A binder for this site on a bacterial CHY-type domain-containing protein faces a mixed chemical problem. Loops bearing cysteine, proline and alanine lie beside a short, charged strand and a stretch of helix, so one antibody surface has to cover small nonpolar groups while accommodating charges and exposed backbone. All structures and binding effects described here are computational estimates, and none has been tested by experiment.

The target sequence is: MRIYGSTTDDATRCVHYATALDIVAIKFRCCGRYYPCYQCHAEGETHPAVRWPAAEWSERAILCGECRTELTITAYRQTTSCPACGAAFNERCGLHAHLYFEVPEPAPEPTPEPATAPPEGIRE

The starting antibody Fv is: VH: QVQLVQSGAEVKKPGASVKVSCKASGYTFTDYFMHWVRQAPGQGLEWMGYIYPKRGKTKYNEKFKGKATMTSDTSASTAYMELSSLRSDDTAVYYCARIYSFVQLAFGYWGQGTTVTVSS VL: DIVMTQSPSTLSASVGDRVTITCKASQSIVDLLAWYQQKPGKAPKLLISDASTLQSGVPSRFSGSGSGTEFTLTISSLQPDDFATYFCQQTFSASRTFGQGTKLEIK

Modelled complex:
């Protein structure tokens, strides 16, 4: 199994994501190559990334860098840790699921609570 | 071909310890976790834990923490499971097992089993 | 721990019968379930992985189905060689758990 991109260790960490929990590589639908992240793919390929449509989420496109187990997209999206080795996945990667899979983009942040009172000392 | 060969049957008294071995061949020993499974007489299968020989990492079923110690010798392609402070209810067959592949995580390969009998 | 509950505990059937064994998980395990056959004095033998993937060398009369929390193993036409105990196992968590087993007895 070959991992493409700017990897920094054998657990598929890369120059963009190197925390203890950044242990997942993703096979890109467009080329069938495993990369640690979207940015590694963008830097390493001349074609744009293509997201996996929901009808294809039975494909084994997720690699655990700790033990090299391959998961289907469906299983990966329902787990928080590797089924084979128990290593925790970075849950913050769920915020970037739309870069890899055809899911709705995250909802816009709620508007901050409005300041309903004028600043004290309104200068009249 | 993948093969897991375990050490022979053991008879022990309560309070003793036992070390069961599982010698692997036909694959790269350090690439795969080695799991241990217990089966008491007439009972079902019970996962005990694993060792990852490449990194020396272990994971134990909580029930066996403090009872079982899993180690490996990469130069001999052999995994070990030691049981301490044996009691009569540790009488069981102990199996080593490996996943079928990195895609199919079920245990496709099993040792022949090691019977440990603890009697006073 | 993910509890795997198997039923029935014992099943008596005749050669040629269709038999079904069920396995229920205490939480969704997607399709990450295995079935094993075990004969007396022998190690378990893997029959099915990932709920429905038949292992090489296993007769086609064995099949598996299910996802989420409920799974079945079916033997479409029981043969004398199928007398054994059957176990399910979840592979969703690294901390594996097995069902209690189903002893299949031939009438």
């Amino acid at each position: 199994m070959r991992i493409y991109g700017s990897t920094t260790d054998d657990a598929t960490r890369c120059v963009h994501y190197a925390t203890a929990l950044d242990i997942v590589a993703i096979k890109f639908r467009c080329c069938g190559r495993y990369y640690p992240c979207y940015q590694c793919h963008a830097e390493g390929e001349t074609h744009p990334a293509v997201r996996w449509p929901a009808a294809e989420w039975s494909e084994r496109a997720i690699l655990c860098g700790e033990c090299r187990t391959e998961l289907t997209i469906t299983a990966y999206r329902q787990t928080t840790s590797c089924p084979a080795c128990g290593a925790a996945f970075n849950e913050r990667c769920g915020l970037h699921a739309h870069l890899y899979f055809e899911v709705p983009e995250p909802a816009p942040e709620p508007t901050p609570e409005p300041a309903t009172a004028p600043p004290e000392g309104i200068r009249e | 071909q993948v093969q897991l060969v375990q050490s022979g049957a053991e008879v022990k008294k309560p309070g003793a310890s036992v070390k069961v071995s599982c010698k692997a061949s036909g694959y790269t020993f350090t690439d795969y976790f080695m799991h241990w499974v217990r089966q008491a007489p007439g009972q079902g299968l019970e996962w005990m834990g694993y060792i990852y020989p490449k990194r020396g990492k272990t994971k134990y079923n909580e029930k066996f923490k403090g009872k079982a110690t899993m180690t490996s010798d990469t130069s001999a392609s052999t995994a070990y499971m030691e049981l301490s402070s044996l009691r009569s209810d540790d009488t069981a067959v102990y199996y080593c097992a490996r996943i079928y592949s990195f895609v199919q995580l079920a245990f496709g390969y099993w040792g022949q089993g090691t019977t440990v009998t603890v009697s006073s | 721990d993910i509890v795997m509950t198997q039923s029935p505990s014992t099943l008596s059937a005749s050669v040629g019968d269709r038999v079904t064994i069920t396995c229920k998980a205490s939480q969704s395990i997607v399709d990450l379930l295995a079935w094993y056959q075990q004969k007396p004095g022998k190690a378990p033998k893997l029959l099915i992985s990932d709920a429905s993937t038949l292992q090489s060398g296993v007769p086609s009369r064995f099949s598996g189905s299910g996802s989420g929390t409920e799974f079945t193993l079916t033997i479409s036409s029981l043969q004398p060689d199928d007398f054994a105990t059957y176990f399910c196992q979840q592979t969703f968590s690294a901390s594996r758990t097995f069902g209690q087993g189903t002893k299949l007895e031939i009438k």

Numbering is sequential along each chain and follows no antibody convention. Each mutant is made from, and compared with, the best design so far, called the reference, which is initially the starting Fv.

The first mutant combines heavy-chain Y52H in CDR-H2 with light-chain D50W in CDR-L2. Tyr52 only grazes target Glu66 and Cys67, whereas Asp50 forms a salt bridge with target Arg60. The prediction flags a possible large loss of affinity. No reliable bound arrangement emerges, so the new contacts are unknown. Replacing a carboxylate with a bulky, neutral indole plausibly deprives target Arg60 of its charge partner, although the histidine may also contribute.

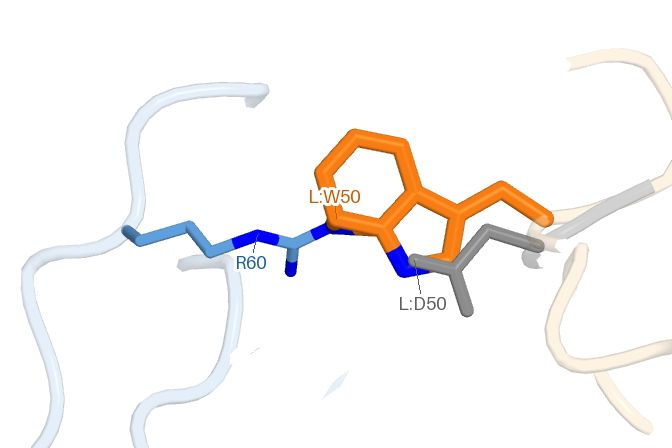
Light-chain D50W is shown with target Arg60, with the old side chain in gray, the new one in orange and the target in blue. Only one of the repeated predictions is pictured each time, with dashes for its possible hydrogen bonds; the text follows the consensus of the predictions, so the two can differ.

Light-chain L32V changes a CDR-L1 leucine that rests against target Pro83. Under this mutation, the interface is predicted to become much weaker, and the antibody cannot be placed on the target with confidence. Valine is still nonpolar but is shorter and branches closer to the backbone, which suggests that this position needs the reach or shape of leucine to meet the proline ring.

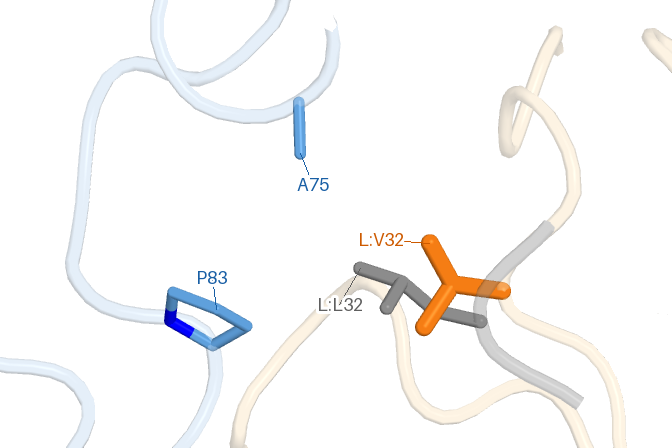
Light-chain L32V is shown with target Ala75 and Pro83.

Light-chain V30L and F92I alter CDR-L1 and CDR-L3, where Val30 contacts target Gln78 and Phe92 lies against target Thr79. This mutant may well bind far less tightly than the reference, according to the prediction. Its bound geometry is uncertain. Leucine might crowd the target helix, or isoleucine might lack the broad face of the aromatic ring, but the effects cannot be separated.

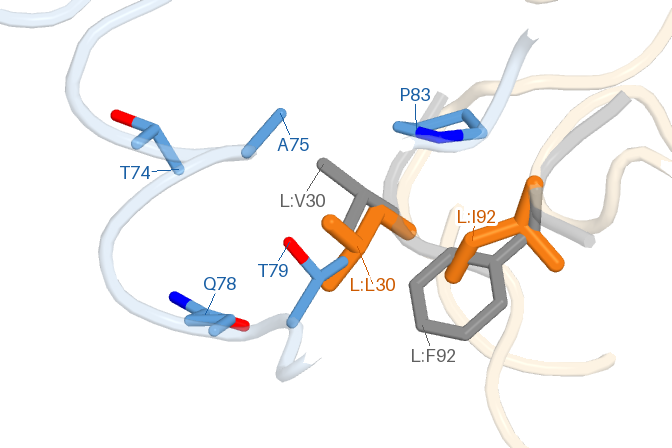
Light-chain V30L and F92I are shown with target Thr74, Ala75, Gln78, Thr79 and Pro83.

Heavy-chain F33V in CDR-H1 is paired with light-chain R96L in CDR-L3. Phe33 covers target Cys67 and Cys85, while Arg96 makes only glancing contact with target Pro83. The pair is flagged for a large predicted drop in affinity, and no dependable complex is obtained. Valine may be too small to cover the cysteines, and the arginine may matter more than its marginal contact implies.

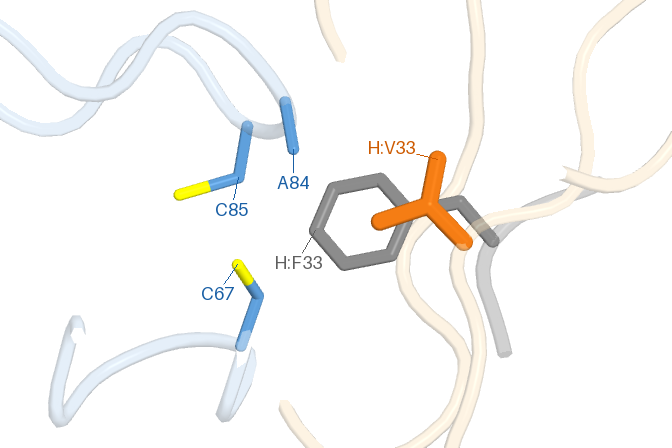
Heavy-chain F33V is shown with target Cys67, Ala84 and Cys85.

Light-chain V30A trims the valine that meets target Gln78. Under V30A, the interface is expected to become weaker. The modeled complex is too uncertain to supply new contacts, but a lone methyl group probably covers less of the target helix than the branched valine does.

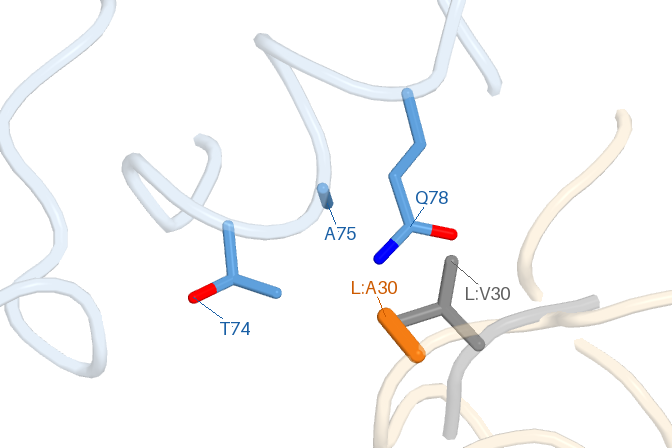
Light-chain V30A is shown with target Thr74, Ala75 and Gln78.

Heavy-chain F102L and V103T change neighboring residues in CDR-H3. Phe102 leans on target Arg68 and makes a backbone-to-backbone hydrogen bond with target Glu70. Val103 contacts target Arg60 and Glu70, and its backbone hydrogen bonds to that arginine. Taken together, these mutations may well give tighter predicted binding than the reference, and both are carried forward. Leu102 now lies against target Thr69 in place of Arg68, Thr103 keeps the partners of the valine, and the backbone bonds persist. Light-chain Val30 also gains contact with target Ala75. Leucine may sit more easily along the strand, and threonine offers a valine-like shape with a hydroxyl suited to charged surroundings, though neither can be credited separately.

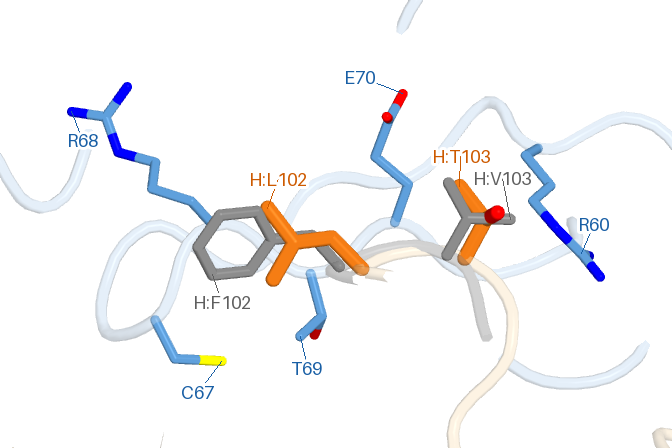
Heavy-chain F102L and V103T are shown with target Arg60, Cys67, Arg68, Thr69 and Glu70.

Heavy-chain L102F is combined with light-chain V30A. In the reference, Leu102 touches target Thr69, and Val30 touches target Ala75 and Gln78. The computed flag on this pair is a possible affinity loss. Phe102 retains the backbone bond to target Glu70 but not the Thr69 contact, and Ala30 scarcely reaches the helix, although light-chain Ser28 gains a hydrogen bond to target Gln78. Lost packing is a likely cause. Because V30A is also unfavorable alone in the starting Fv, the phenylalanine need not be responsible.

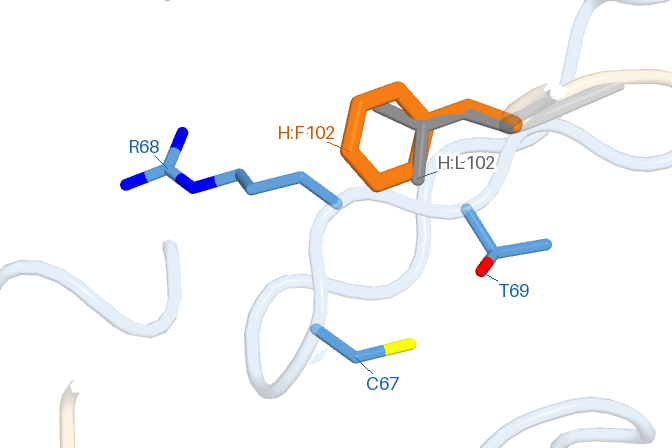
Heavy-chain L102F is shown with target Cys67, Arg68 and Thr69.

Heavy-chain Y50F in CDR-H2 accompanies light-chain F92L. Tyr50 lies against target Cys85 and hydrogen bonds to its backbone, while Phe92 contacts target Gln78 and Thr79 in this reference. Under these mutations, the interface is predicted to become far weaker, and the mutant has no trustworthy placement on the target. Phenylalanine lacks the hydroxyl needed for the hydrogen bond, and leucine offers less surface than an aromatic ring. Either change could account for the result.

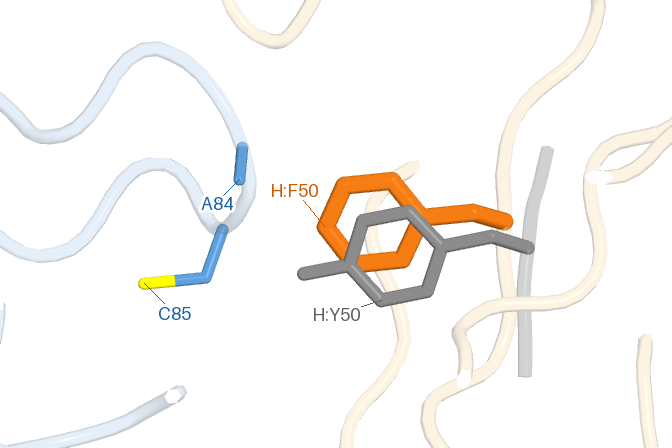
Heavy-chain Y50F is shown with target Ala84 and Cys85.

Heavy-chain L102N and L105I both fall in CDR-H3. Leu102 meets target Thr69, and Leu105 spans target Thr69, Pro83 and Ala84. As modeled, this mutant may well bind more tightly than the reference, and it becomes the new reference. Asn102 contacts both target Arg68 and Thr69 and preserves the backbone bond to Glu70. Ile105 keeps target Pro83 and Ala84 but leaves Thr69, and light-chain Val30 loses its contact with target Ala75. The amide may suit the polar strand, and the β-branched isoleucine may fit the nonpolar loop better, but this mutant does not distinguish their contributions.

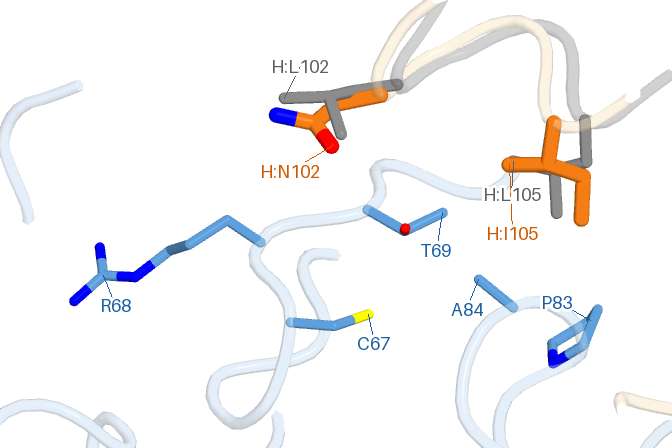
Heavy-chain L102N and L105I are shown with target Cys67, Arg68, Thr69, Pro83 and Ala84.

Heavy-chain N102G is paired with light-chain T91V in CDR-L3. Asn102 lies along target Arg68 and Thr69, whereas Thr91 just brushes target Pro83. The prediction flags a possible loss of affinity. Gly102 keeps only the backbone bond to target Glu70, and Val91 remains at the fringe of the proline. Glycine removes side-chain packing and may loosen CDR-H3, which is a plausible explanation, though a cost from losing the threonine hydroxyl is not excluded.

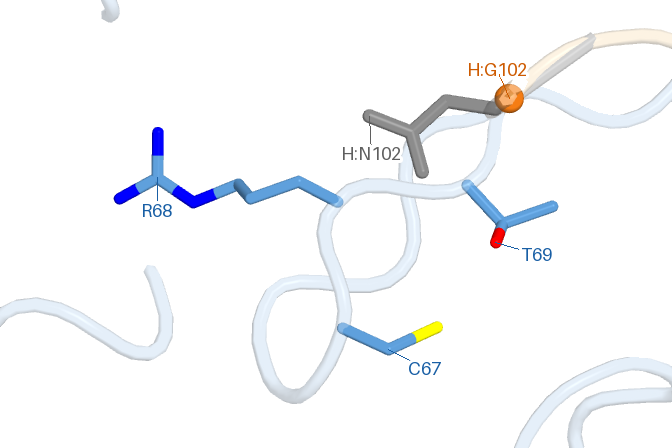
Heavy-chain N102G is shown with target Cys67, Arg68 and Thr69.

Heavy-chain N102T replaces the same asparagine beside target Arg68 and Thr69. Under N102T, the interface is expected to become neither appreciably stronger nor weaker, and the reference keeps asparagine. Thr102 maintains the contact with target Arg68 and the backbone bond to Glu70, while giving up Thr69. Another small polar side chain apparently serves about as well, even with less coverage of the strand.

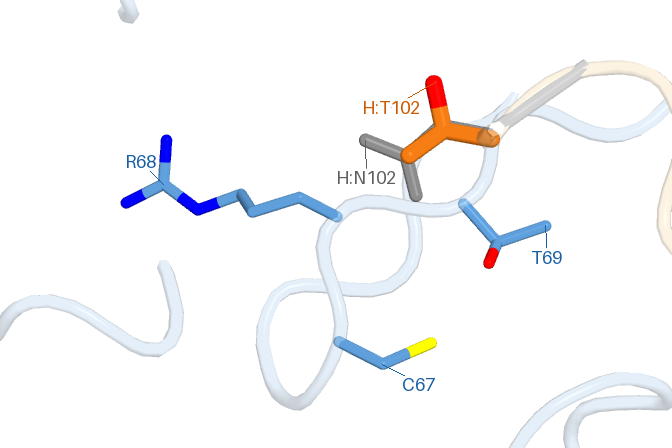
Heavy-chain N102T is shown with target Cys67, Arg68 and Thr69.

Heavy-chain I105L returns leucine to the position where isoleucine contacts target Pro83 and Ala84. Taken alone, this mutation may well leave predicted binding far weaker than in the reference. Leu105 touches both residues and adds target Thr69, so the contacts do not explain the loss. Branching near the backbone may favor a better fit or loop conformation. The comparison does isolate a preference for isoleucine, at least alongside heavy-chain Asn102.

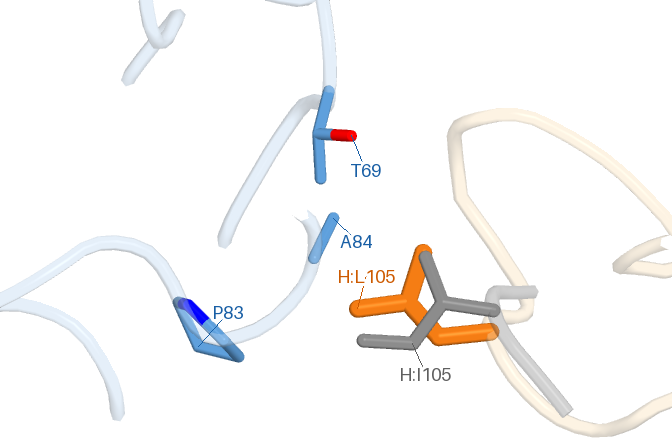
Heavy-chain I105L is shown with target Thr69, Pro83 and Ala84.

Heavy-chain F33I replaces the ring that covers target Cys67 and Cys85. It is flagged for a possible gain in predicted affinity and is carried forward. Ile33 retains only the Cys85 contact, while heavy-chain Tyr52 now settles against target Cys67 and hydrogen bonds to the backbone of target Glu66. Heavy-chain Lys54 also comes close to target Arg68, a potentially repulsive pairing. Removing the ring may let CDR-H2 approach the target. The contrast with F33V could reflect either the extra carbon of isoleucine or the light-chain R96L present in that earlier mutant.

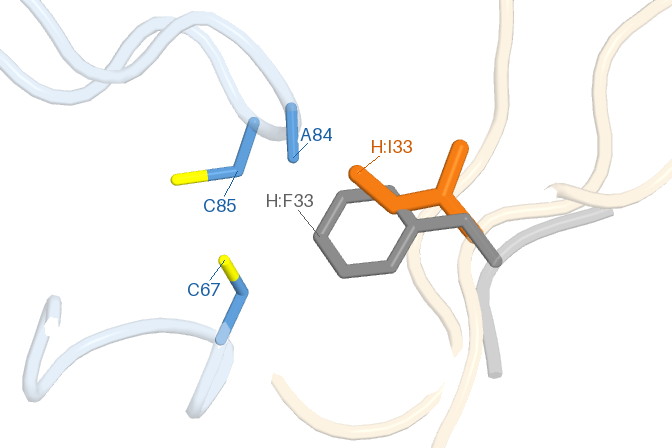
Heavy-chain F33I is shown with target Cys67, Ala84 and Cys85.

Heavy-chain N102Y introduces a phenol where asparagine meets target Arg68 and Thr69. Under this mutation, the modeled interface stays about as strong, and the reference is unchanged. Tyr102 has the same partners and the same backbone bond to target Glu70. The position appears to have room for a large side chain without rewarding the added bulk.

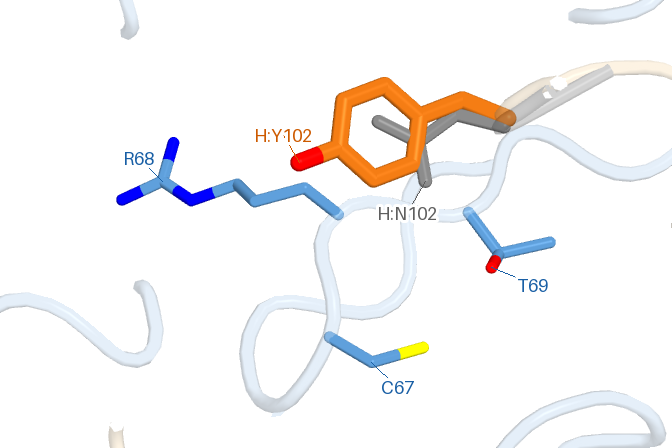
Heavy-chain N102Y is shown with target Cys67, Arg68 and Thr69.

Heavy-chain R55N and T103I alter CDR-H2 and CDR-H3. Arg55 lies against target Glu66, forms a salt bridge with it and hydrogen bonds to the backbone of target Gly65 and Glu66. Thr103 contacts target Arg60 and Glu70. By the computed estimate, this mutant may well bind less tightly than the reference. Asn55 hardly reaches target Glu66, and Ile103 keeps its interactions with target Arg60 but loses Glu70. Heavy-chain Lys54 moves away from target Arg68 and bonds to the Glu66 backbone, while heavy-chain Tyr50 and light-chain Leu32 lose their packing against target Cys85 and Pro83, respectively. Loss of the arginine's polar network is a likely contributor, but the mutations are not tested apart.

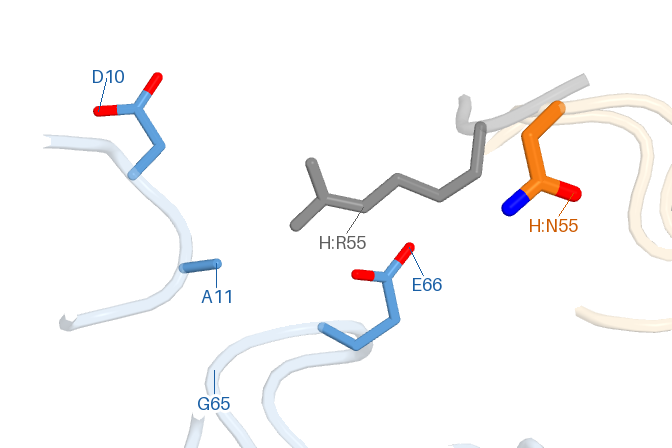
Heavy-chain R55N is shown with target Asp10, Ala11, Gly65 and Glu66.

Light-chain R96K changes an arginine that only skims target Pro83 and Ala84. The prediction flags this mutation as possibly neutral for affinity, and arginine is retained. Lys96 preserves the positive charge and gains a hydrogen bond to the backbone of target Pro83. The cost of desolvating and ordering the lysine may offset that bond.

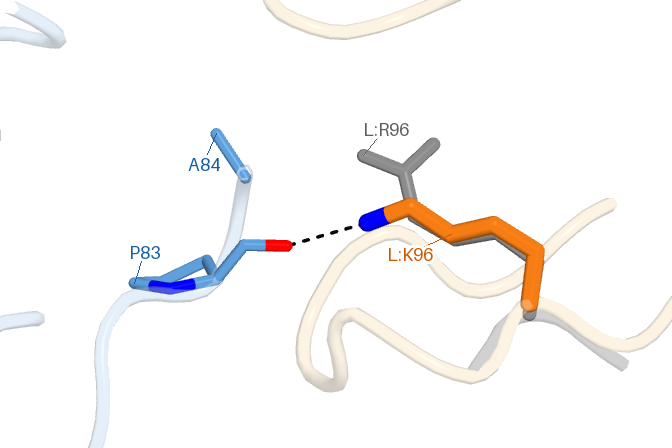
Light-chain R96K is shown with target Pro83 and Ala84.

The best design overall carries heavy-chain F33I, F102N, V103T and L105I with an unchanged light chain. It is predicted to bind far better than the starting Fv, and its interface is modeled with confidence.

Its sequence is: VH: QVQLVQSGAEVKKPGASVKVSCKASGYTFTDYIMHWVRQAPGQGLEWMGYIYPKRGKTKYNEKFKGKATMTSDTSASTAYMELSSLRSDDTAVYYCARIYSNTQIAFGYWGQGTTVTVSS VL: DIVMTQSPSTLSASVGDRVTITCKASQSIVDLLAWYQQKPGKAPKLLISDASTLQSGVPSRFSGSGSGTEFTLTISSLQPDDFATYFCQQTFSASRTFGQGTKLEIK

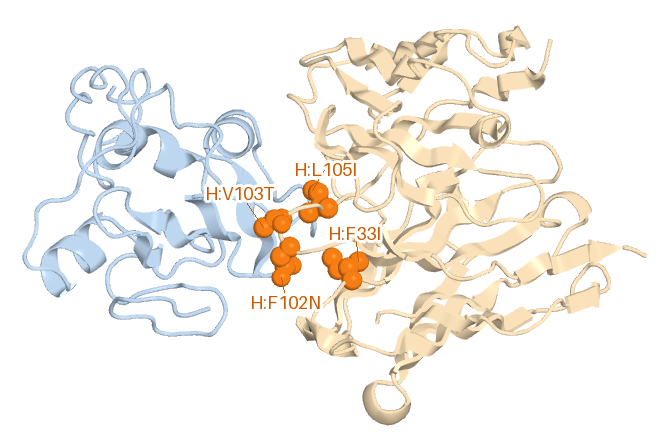
The whole final complex is shown with the target in pale blue, the antibody in pale orange and the side chains that differ from the start as orange spheres.

For this target, the predictions favor closely fitted aliphatic side chains over the loop from Pro83 to Cys85. Single mutations support isoleucine at heavy-chain positions 33 and 105 and leucine at light-chain position 32, as well as valine at light-chain position 30 against the nearby helix. Heavy-chain Tyr50 and the backbone of light-chain Ala94 supply hydrogen bonds to the loop, and light-chain Phe92 covers target Thr79. Along the strand, heavy-chain position 102 bonds through its backbone to target Glu70 and accepts asparagine, threonine or tyrosine about equally.

Around these contacts, the favored design presents polar and oppositely charged partners: light-chain Asp50 and heavy-chain Thr103 for target Arg60, and heavy-chain Arg55 and Tyr52 for target Glu66. The predictions most directly disfavor shortening light-chain Val30 or Leu32 and exchanging heavy-chain Ile105 for leucine. On the less certain evidence of paired mutations, they also disfavor glycine at heavy-chain position 102 and removal of the salt bridges, the heavy-chain Tyr50 hydroxyl or the light-chain Phe92 ring.